# Designing a nanobody against Glutaredoxin 1

The target is Glutaredoxin 1 from Alphaproteobacteria.

Target sequence: MYDIYTRPNCVWCVRAKDLLSRKGIKFNDLDITNDDLRNDLKSKAPGIKTIPQIFMNGKRIGDYNDLVEHLKITNKI

Starting nanobody, numbered sequentially: DVQLQESGGGSVQAGGSLTLSCTASGLIVKDYLMGWYRQAPGKERELIATIIDDEFTNYKDSVQGRFIITRDNTGDNTKSTVTLQMNRLKPEDTAVYYCNTQKYSTGRETWGQGTRVTVSS

This is the structural model for those sequences.
Amino acid sequence: MYDIYTRPNCVWCVRAKDLLSRKGIKFNDLDITNDDLRNDLKSKAPGIKTIPQIFMNGKRIGDYNDLVEHLKITNKI
Amino acid sequence: DVQLQESGGGSVQAGGSLTLSCTASGLIVKDYLMGWYRQAPGKERELIATIIDDEFTNYKDSVQGRFIITRDNTGDNTKSTVTLQMNRLKPEDTAVYYCNTQKYSTGRETWGQGTRVTVSS
């Protein structure tokens, strides 16, 4: 299960969600304008400097560039 | 109306560095994201770097580690200067570079006129 931490009007977030959707991959969109979700992200990935942040089954994949590489490795793109 | 002014373009040898600057005015700084796009002749315009909430800096993978985006908002809530430090330039980086703003609430974009960067081998 993919969890993606996003914010509104984030071009990289839109690209990440479009990539997952086009491949038929289900995900939860976790909008960090909600303070509980922002704090949850900071707990899971302290010191991050990029958005979005993507997790698969609780393991951090990384940002958009890392997601692209992850999907290439798993033969999903 | 939002006004954008880019500067810093020019010609440089491969391996060199350039710093692009973009000053945005006519905006409330906290309400806008800013970024850089580029367009090489005959290619589509591509997103290369953004700075969001003065917190998140994202880069296209082909420039990551070579380009650094920073933003200076000190002193004036209605004016913001964003810079793109471009290091270890390659001929493939030759393009017109565009500054872009996008209002967070609406997604409305404003584009600069562009500044040309030429990297010769």

None of these binders has been made or tested; every structure and binding effect is a prediction.

## Polar contacts of CDR2

Problem. Is the binder improved by Glu55Ser in CDR2?

Solution. It appears not; predicted binding worsens greatly. Glu55 forms a salt bridge with target Arg38, and the mutant finds no reliable pose. Short, neutral serine presumably lacks the reach and charge to replace it.

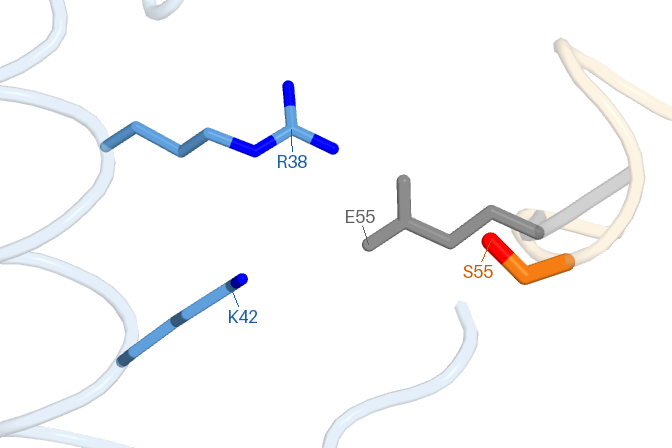
Glu55Ser beside target Arg38 and Lys42, with the old side chain gray, the new one orange and target residues blue. Only one of the repeated predictions is pictured each time, with dashes for its possible hydrogen bonds; a bond that most other predictions lack is treated as absent in the text.

Problem. Does Asn58Phe in CDR2, with Tyr104Ser in CDR3, give tighter or looser binding?

Solution. Much looser, by prediction. Asn58 lies against target Trp12 and Thr50 and hydrogen-bonds to the backbone of target Ile51. Tyr104 touches target Arg7, and its backbone bonds to target Asn9. No dependable complex emerges, and either mutation could be responsible.

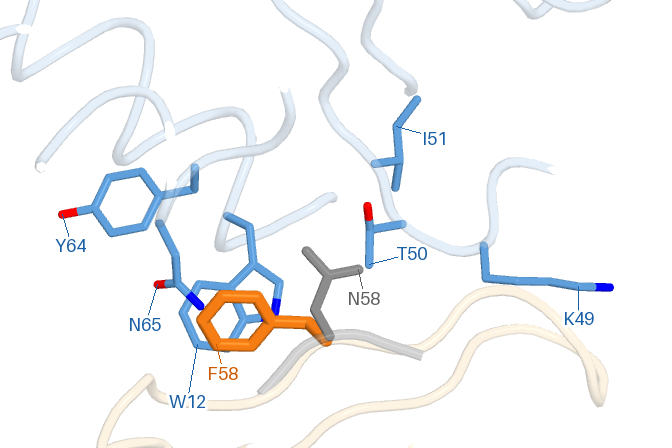
Asn58Phe, overlaid on the earlier pose, near target Trp12, Thr50 and Ile51.

Problem. In what direction, if any, would Asn58Arg alone move binding?

Solution. Steeply downward in the model, which cannot place this binder with confidence. Arginine can donate hydrogen bonds, but is probably too long to reproduce asparagine's fit against target Trp12 and the Ile51 backbone.

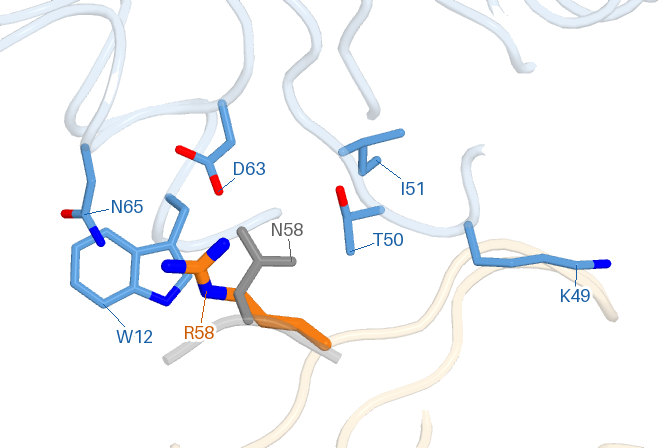
Asn58Arg near target Trp12, Thr50 and Ile51.

## CDR3 and the neighbouring loops

Problem. Characterise the effect of Thr106Ile in CDR3.

Solution. Favourable: predicted binding improves, and this design becomes the current lead. Thr106 only grazes target Asn9, and isoleucine makes no steady contact, so any benefit seems indirect. The binder's Asp31 backbone now bonds to target Asn9, Leu33 meets target Val11, and Phe56 trades target Ile48 for Arg7, which binder Tyr104 releases.

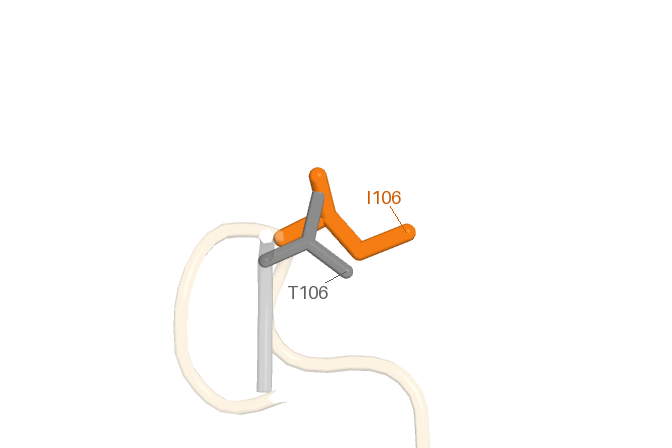
Thr106Ile, with no target residue close enough to draw.

Problem. Does Leu33Trp in CDR1, with Phe56Pro in CDR2, improve recognition?

Solution. No, predicted recognition worsens sharply, leaving no reliable pose. Leu33 rests on target Asn9 and Val11, while Phe56 spans target Arg7, Ile32, Thr50 and Ile51. Tryptophan may crowd the first site, and proline may underfill the second or distort the loop.

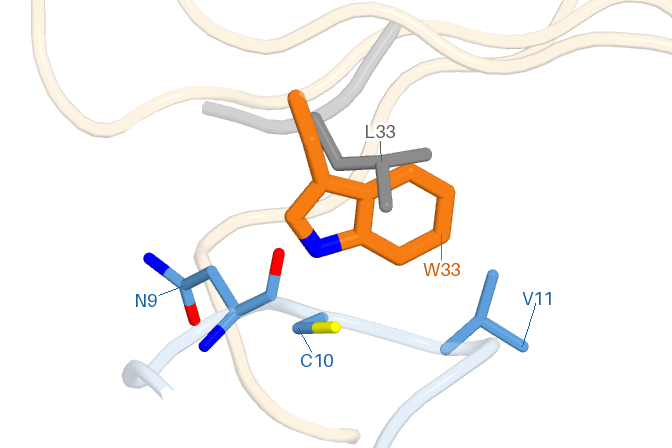
Leu33Trp, overlaid on the earlier pose, near target Asn9, Cys10 and Val11.

Problem. Is the current lead improved by Lys103His in CDR3?

Solution. It appears not; predicted binding worsens. Lysine scarcely reaches target Asn9, whereas His103 bonds to it through its backbone. However, binder Asp31 loses its bond to that residue, and Leu33 leaves target Val11. These losses may outweigh the gain.

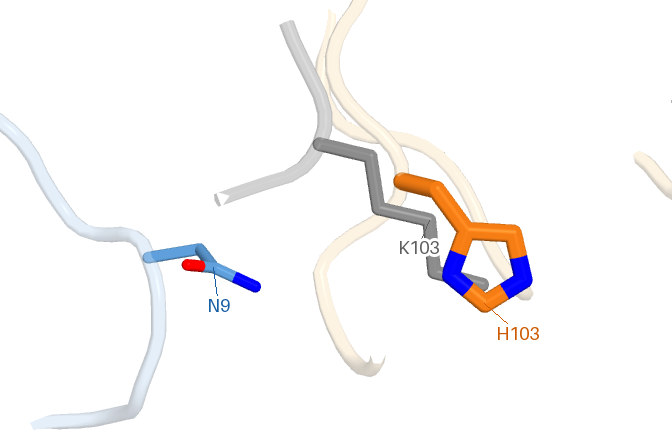
Lys103His beside target Asn9.

Problem. Does a design with Phe56Met and Lys103Arg bind more tightly or more loosely?

Solution. Far more loosely, the model suggests, and its pose is uncertain. Lys103 only brushes target Asn9, so suspicion falls on position 56, although the pair cannot be separated. Flexible methionine may poorly replace a flat ring against target Ile32 and Ile51.

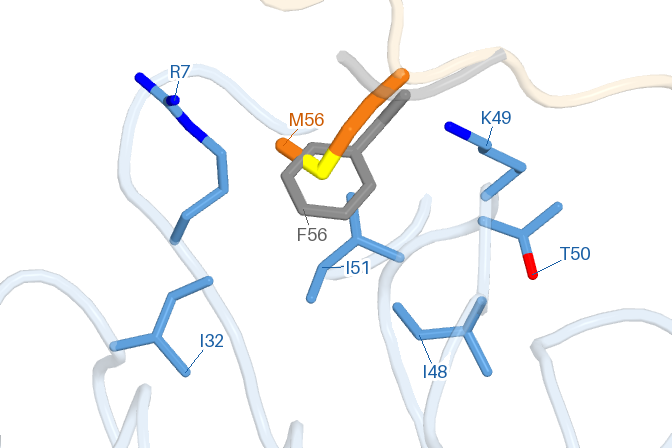
Phe56Met, overlaid on the earlier pose, among target Arg7, Ile32, Thr50 and Ile51.

## CDR2 and its flanking contacts

Problem. Which way would Asp53Tyr in CDR2 move binding?

Solution. Far downward, by prediction. Asp53 forms a salt bridge with target Arg7, and the mutant has no trustworthy pose. Tyrosine removes the complementary charge and adds bulk, either of which could matter.

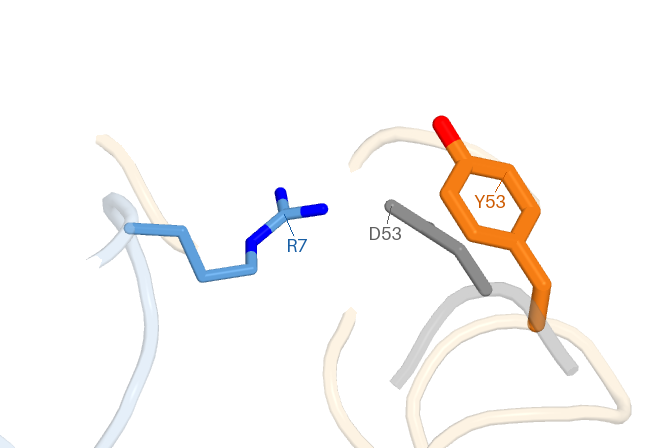
Asp53Tyr, overlaid on the earlier pose, beside target Arg7.

Problem. Characterise the effect of Asn58Val with Tyr104Gln.

Solution. Strongly unfavourable: predicted binding suffers, and no convincing complex forms. Valine's side chain cannot hydrogen-bond to the backbone of target Ile51 as asparagine's does. Glutamine also removes a ring now resting on target Asn9 and Val11, so the cause remains ambiguous.

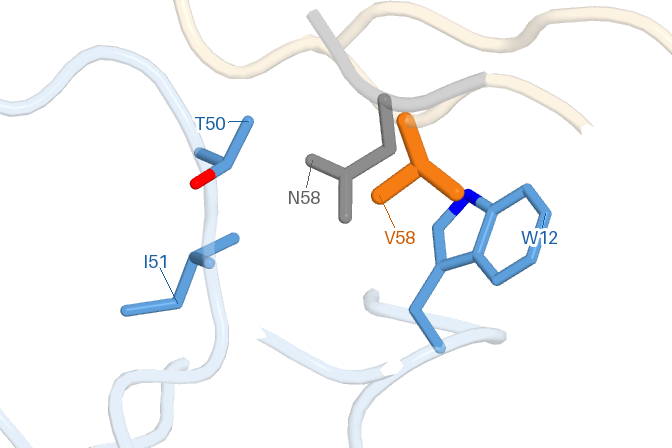
Asn58Val, overlaid on the earlier pose, near target Trp12, Thr50 and Ile51.

Problem. Does Asp31Gly in CDR1, with Tyr104Thr, confer improved recognition?

Solution. No; predicted recognition is about the same, and the current lead stays. Gly31 keeps the bond to target Asn9, which uses the binder's backbone. Thr104 merely grazes that residue, giving up tyrosine's packing and backbone bond. The ring seems dispensable here, pointing to position 58 in the earlier paired losses.

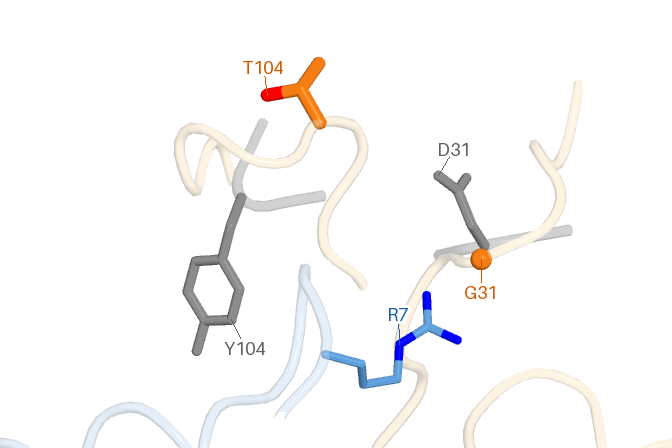
Tyr104Thr and Asp31Gly near target Arg7, with the old binder overlaid on the new pose.

Problem. Is the binder improved by Phe56Gln and Tyr59Gln, both in CDR2?

Solution. It appears not; predicted binding falls greatly, and the pose becomes unreliable. Tyr59 bonds to target Asn65 through its backbone, which glutamine could also do. The likelier, though unproven, cause is putting a polar amide where Phe56 covers target Ile32 and Ile51.

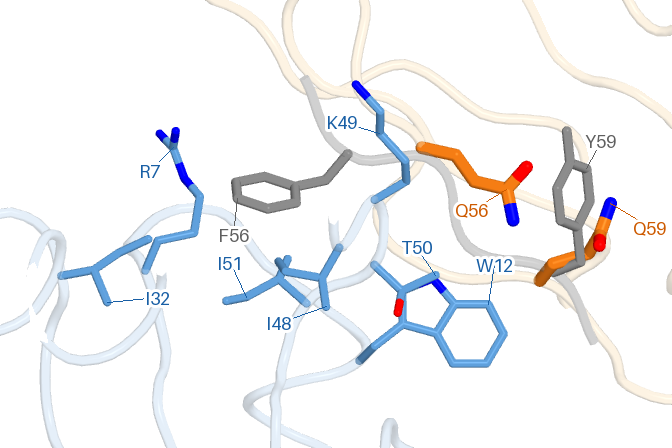
Phe56Gln and Tyr59Gln, overlaid on the earlier pose, near target Trp12, Ile32, Thr50 and Ile51.

## CDR1, CDR3 and the middle of the interface

Problem. Does a design with Leu33Asp and Tyr104Asn bind more tightly or more loosely?

Solution. More tightly, by prediction, and it becomes the current lead. Asp33 exchanges leucine's packing on target Asn9 and Val11 for a salt bridge with target Arg7. Asn104 keeps the backbone bond to target Asn9, though Asp31 loses its own. Binder Ile52 and Phe56 leave target Arg7 and gain target Ile51 and Lys49, respectively, while Glu55 adds a salt bridge with target Lys42.

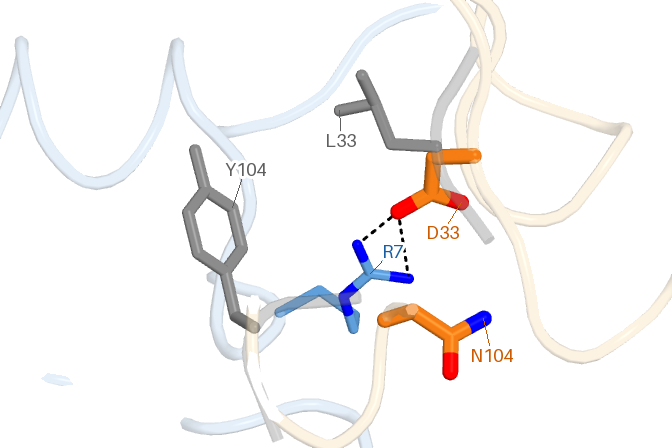
Tyr104Asn and Leu33Asp near target Arg7, with the old binder overlaid on the new pose.

Problem. In what direction would Ile52Phe in CDR2, with Ile106Asn, move binding?

Solution. Sharply downward in the model, with no dependable pose. Ile52 fits against target Cys10 and Ile51, whereas Ile106 hardly touches target Asn9. An oversized ring at 52 is a plausible cause, but it is not isolated.

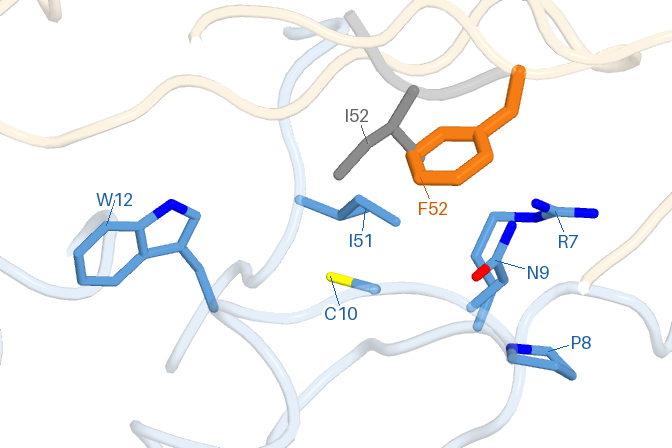
Ile52Phe near target Arg7, Cys10, Trp12 and Ile51.

Problem. Characterise the effect of the reversion Asp33Leu.

Solution. Unfavourable: predicted binding suffers. Leucine lies against target Cys10 and Val11, but the salt bridge to target Arg7 disappears. Binder Ile52 and Phe56 return to that arginine, and the CDR2 contacts gained with Asp33 are lost. Since Asn104 remains, this design isolates a benefit from Asp33, probably through its charge.

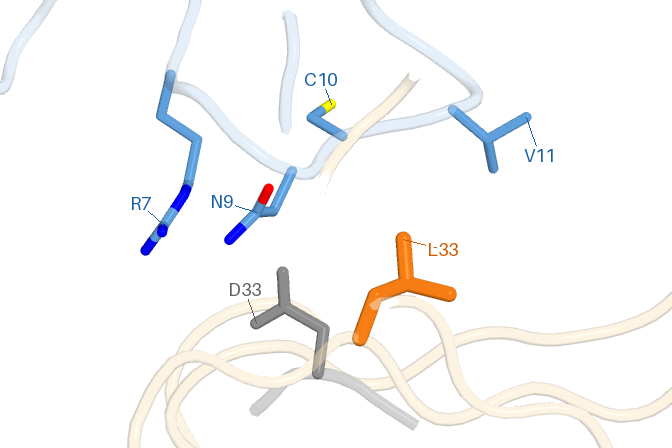
Asp33Leu near target Arg7, Asn9, Cys10 and Val11.

Problem. Does Asn58Ile confer improved recognition?

Solution. No, predicted recognition is far worse, and the pose is uncertain. Isoleucine is near asparagine in size but cannot supply its hydrogen bond to the backbone of target Ile51. With the phenylalanine, arginine and valine results, this suggests a need for both compactness and polarity.

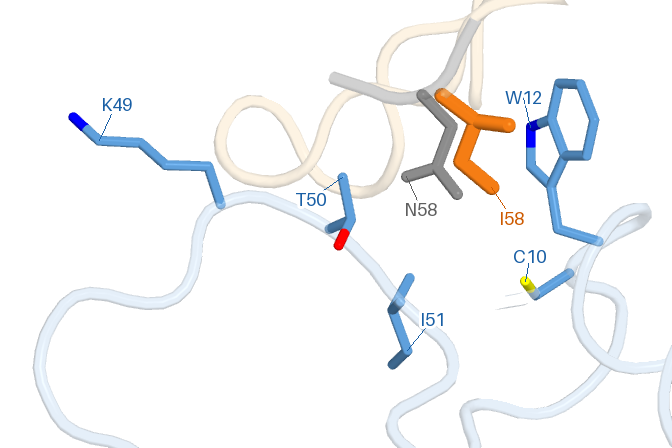
Asn58Ile, overlaid on the earlier pose, near target Trp12, Thr50 and Ile51.

Problem. Is the current lead improved by Ile52Val?

Solution. It appears not; predicted binding worsens greatly. Valine, one carbon smaller, touches target Arg7 instead of Cys10 and Ile51, and binder Ser105 loses a backbone bond to target Asn9. Together with the phenylalanine design, this suggests a closely fitted site.

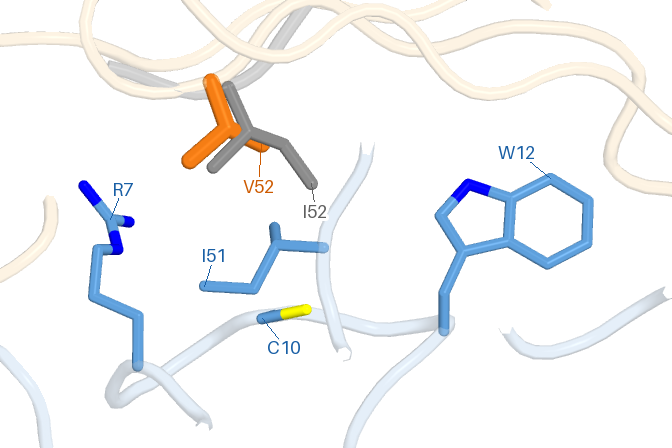
Ile52Val near target Arg7, Cys10 and Ile51.

Problem. Does restoring threonine with Ile106Thr give tighter or looser binding?

Solution. Tighter, by prediction, making this the current lead. Both residues only skim target Asn9, so the contacts offer no explanation. The opposite mutation helped earlier, so the preference may depend on the surrounding sequence.

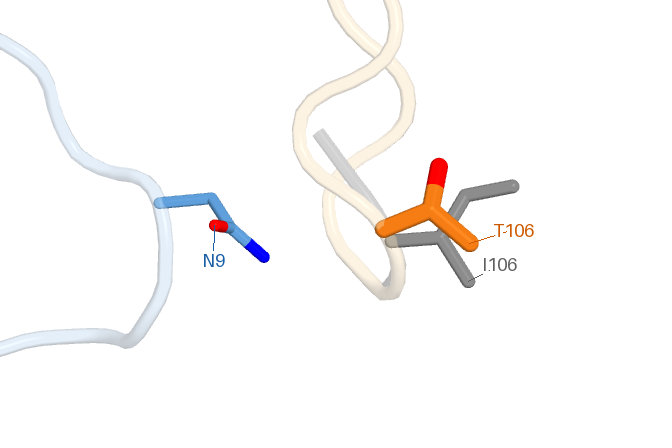
Ile106Thr beside target Asn9.

## What this target wants

The best design carries only Leu33Asp and Tyr104Asn relative to the start. It has a confidently modelled interface and is predicted to bind far better.

Final sequence: DVQLQESGGGSVQAGGSLTLSCTASGLIVKDYDMGWYRQAPGKERELIATIIDDEFTNYKDSVQGRFIITRDNTGDNTKSTVTLQMNRLKPEDTAVYYCNTQKNSTGRETWGQGTRVTVSS

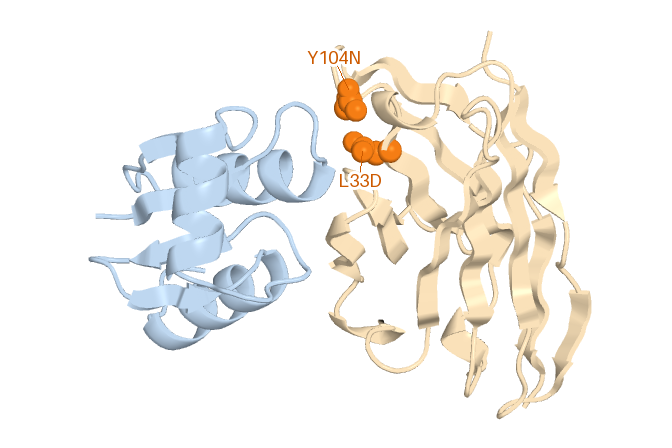
The final complex, with the target pale blue, the binder pale orange and the side chains changed from the start as orange spheres.

The predictions favour acidic side chains facing the target's basic residues: Asp33 against Arg7, Asp53 against Arg7 and Arg38, and Glu55 against Arg38 and Lys42.

They also favour a closely fitted CDR2. Ile52 suits target Cys10 and Ile51, and the small amide of Asn58 suits target Trp12, Thr50 and the Ile51 backbone. The ring of Phe56 covers target Ile32 and Ile48 through Ile51, although it is only ever replaced alongside another mutation.

Binder Leu47 packs against target Val11, Trp12 and Arg15, binder Thr50 bonds to target Trp12, and the binder backbone at 57 and 59 bonds to target Lys49 and Asn65. None of these positions is varied alone. Position 104 bonds to target Asn9 through its backbone and seems not to need a ring.

The predictions argue against removing the acids, resizing Ile52, replacing Phe56, or putting a long or nonpolar side chain at 58.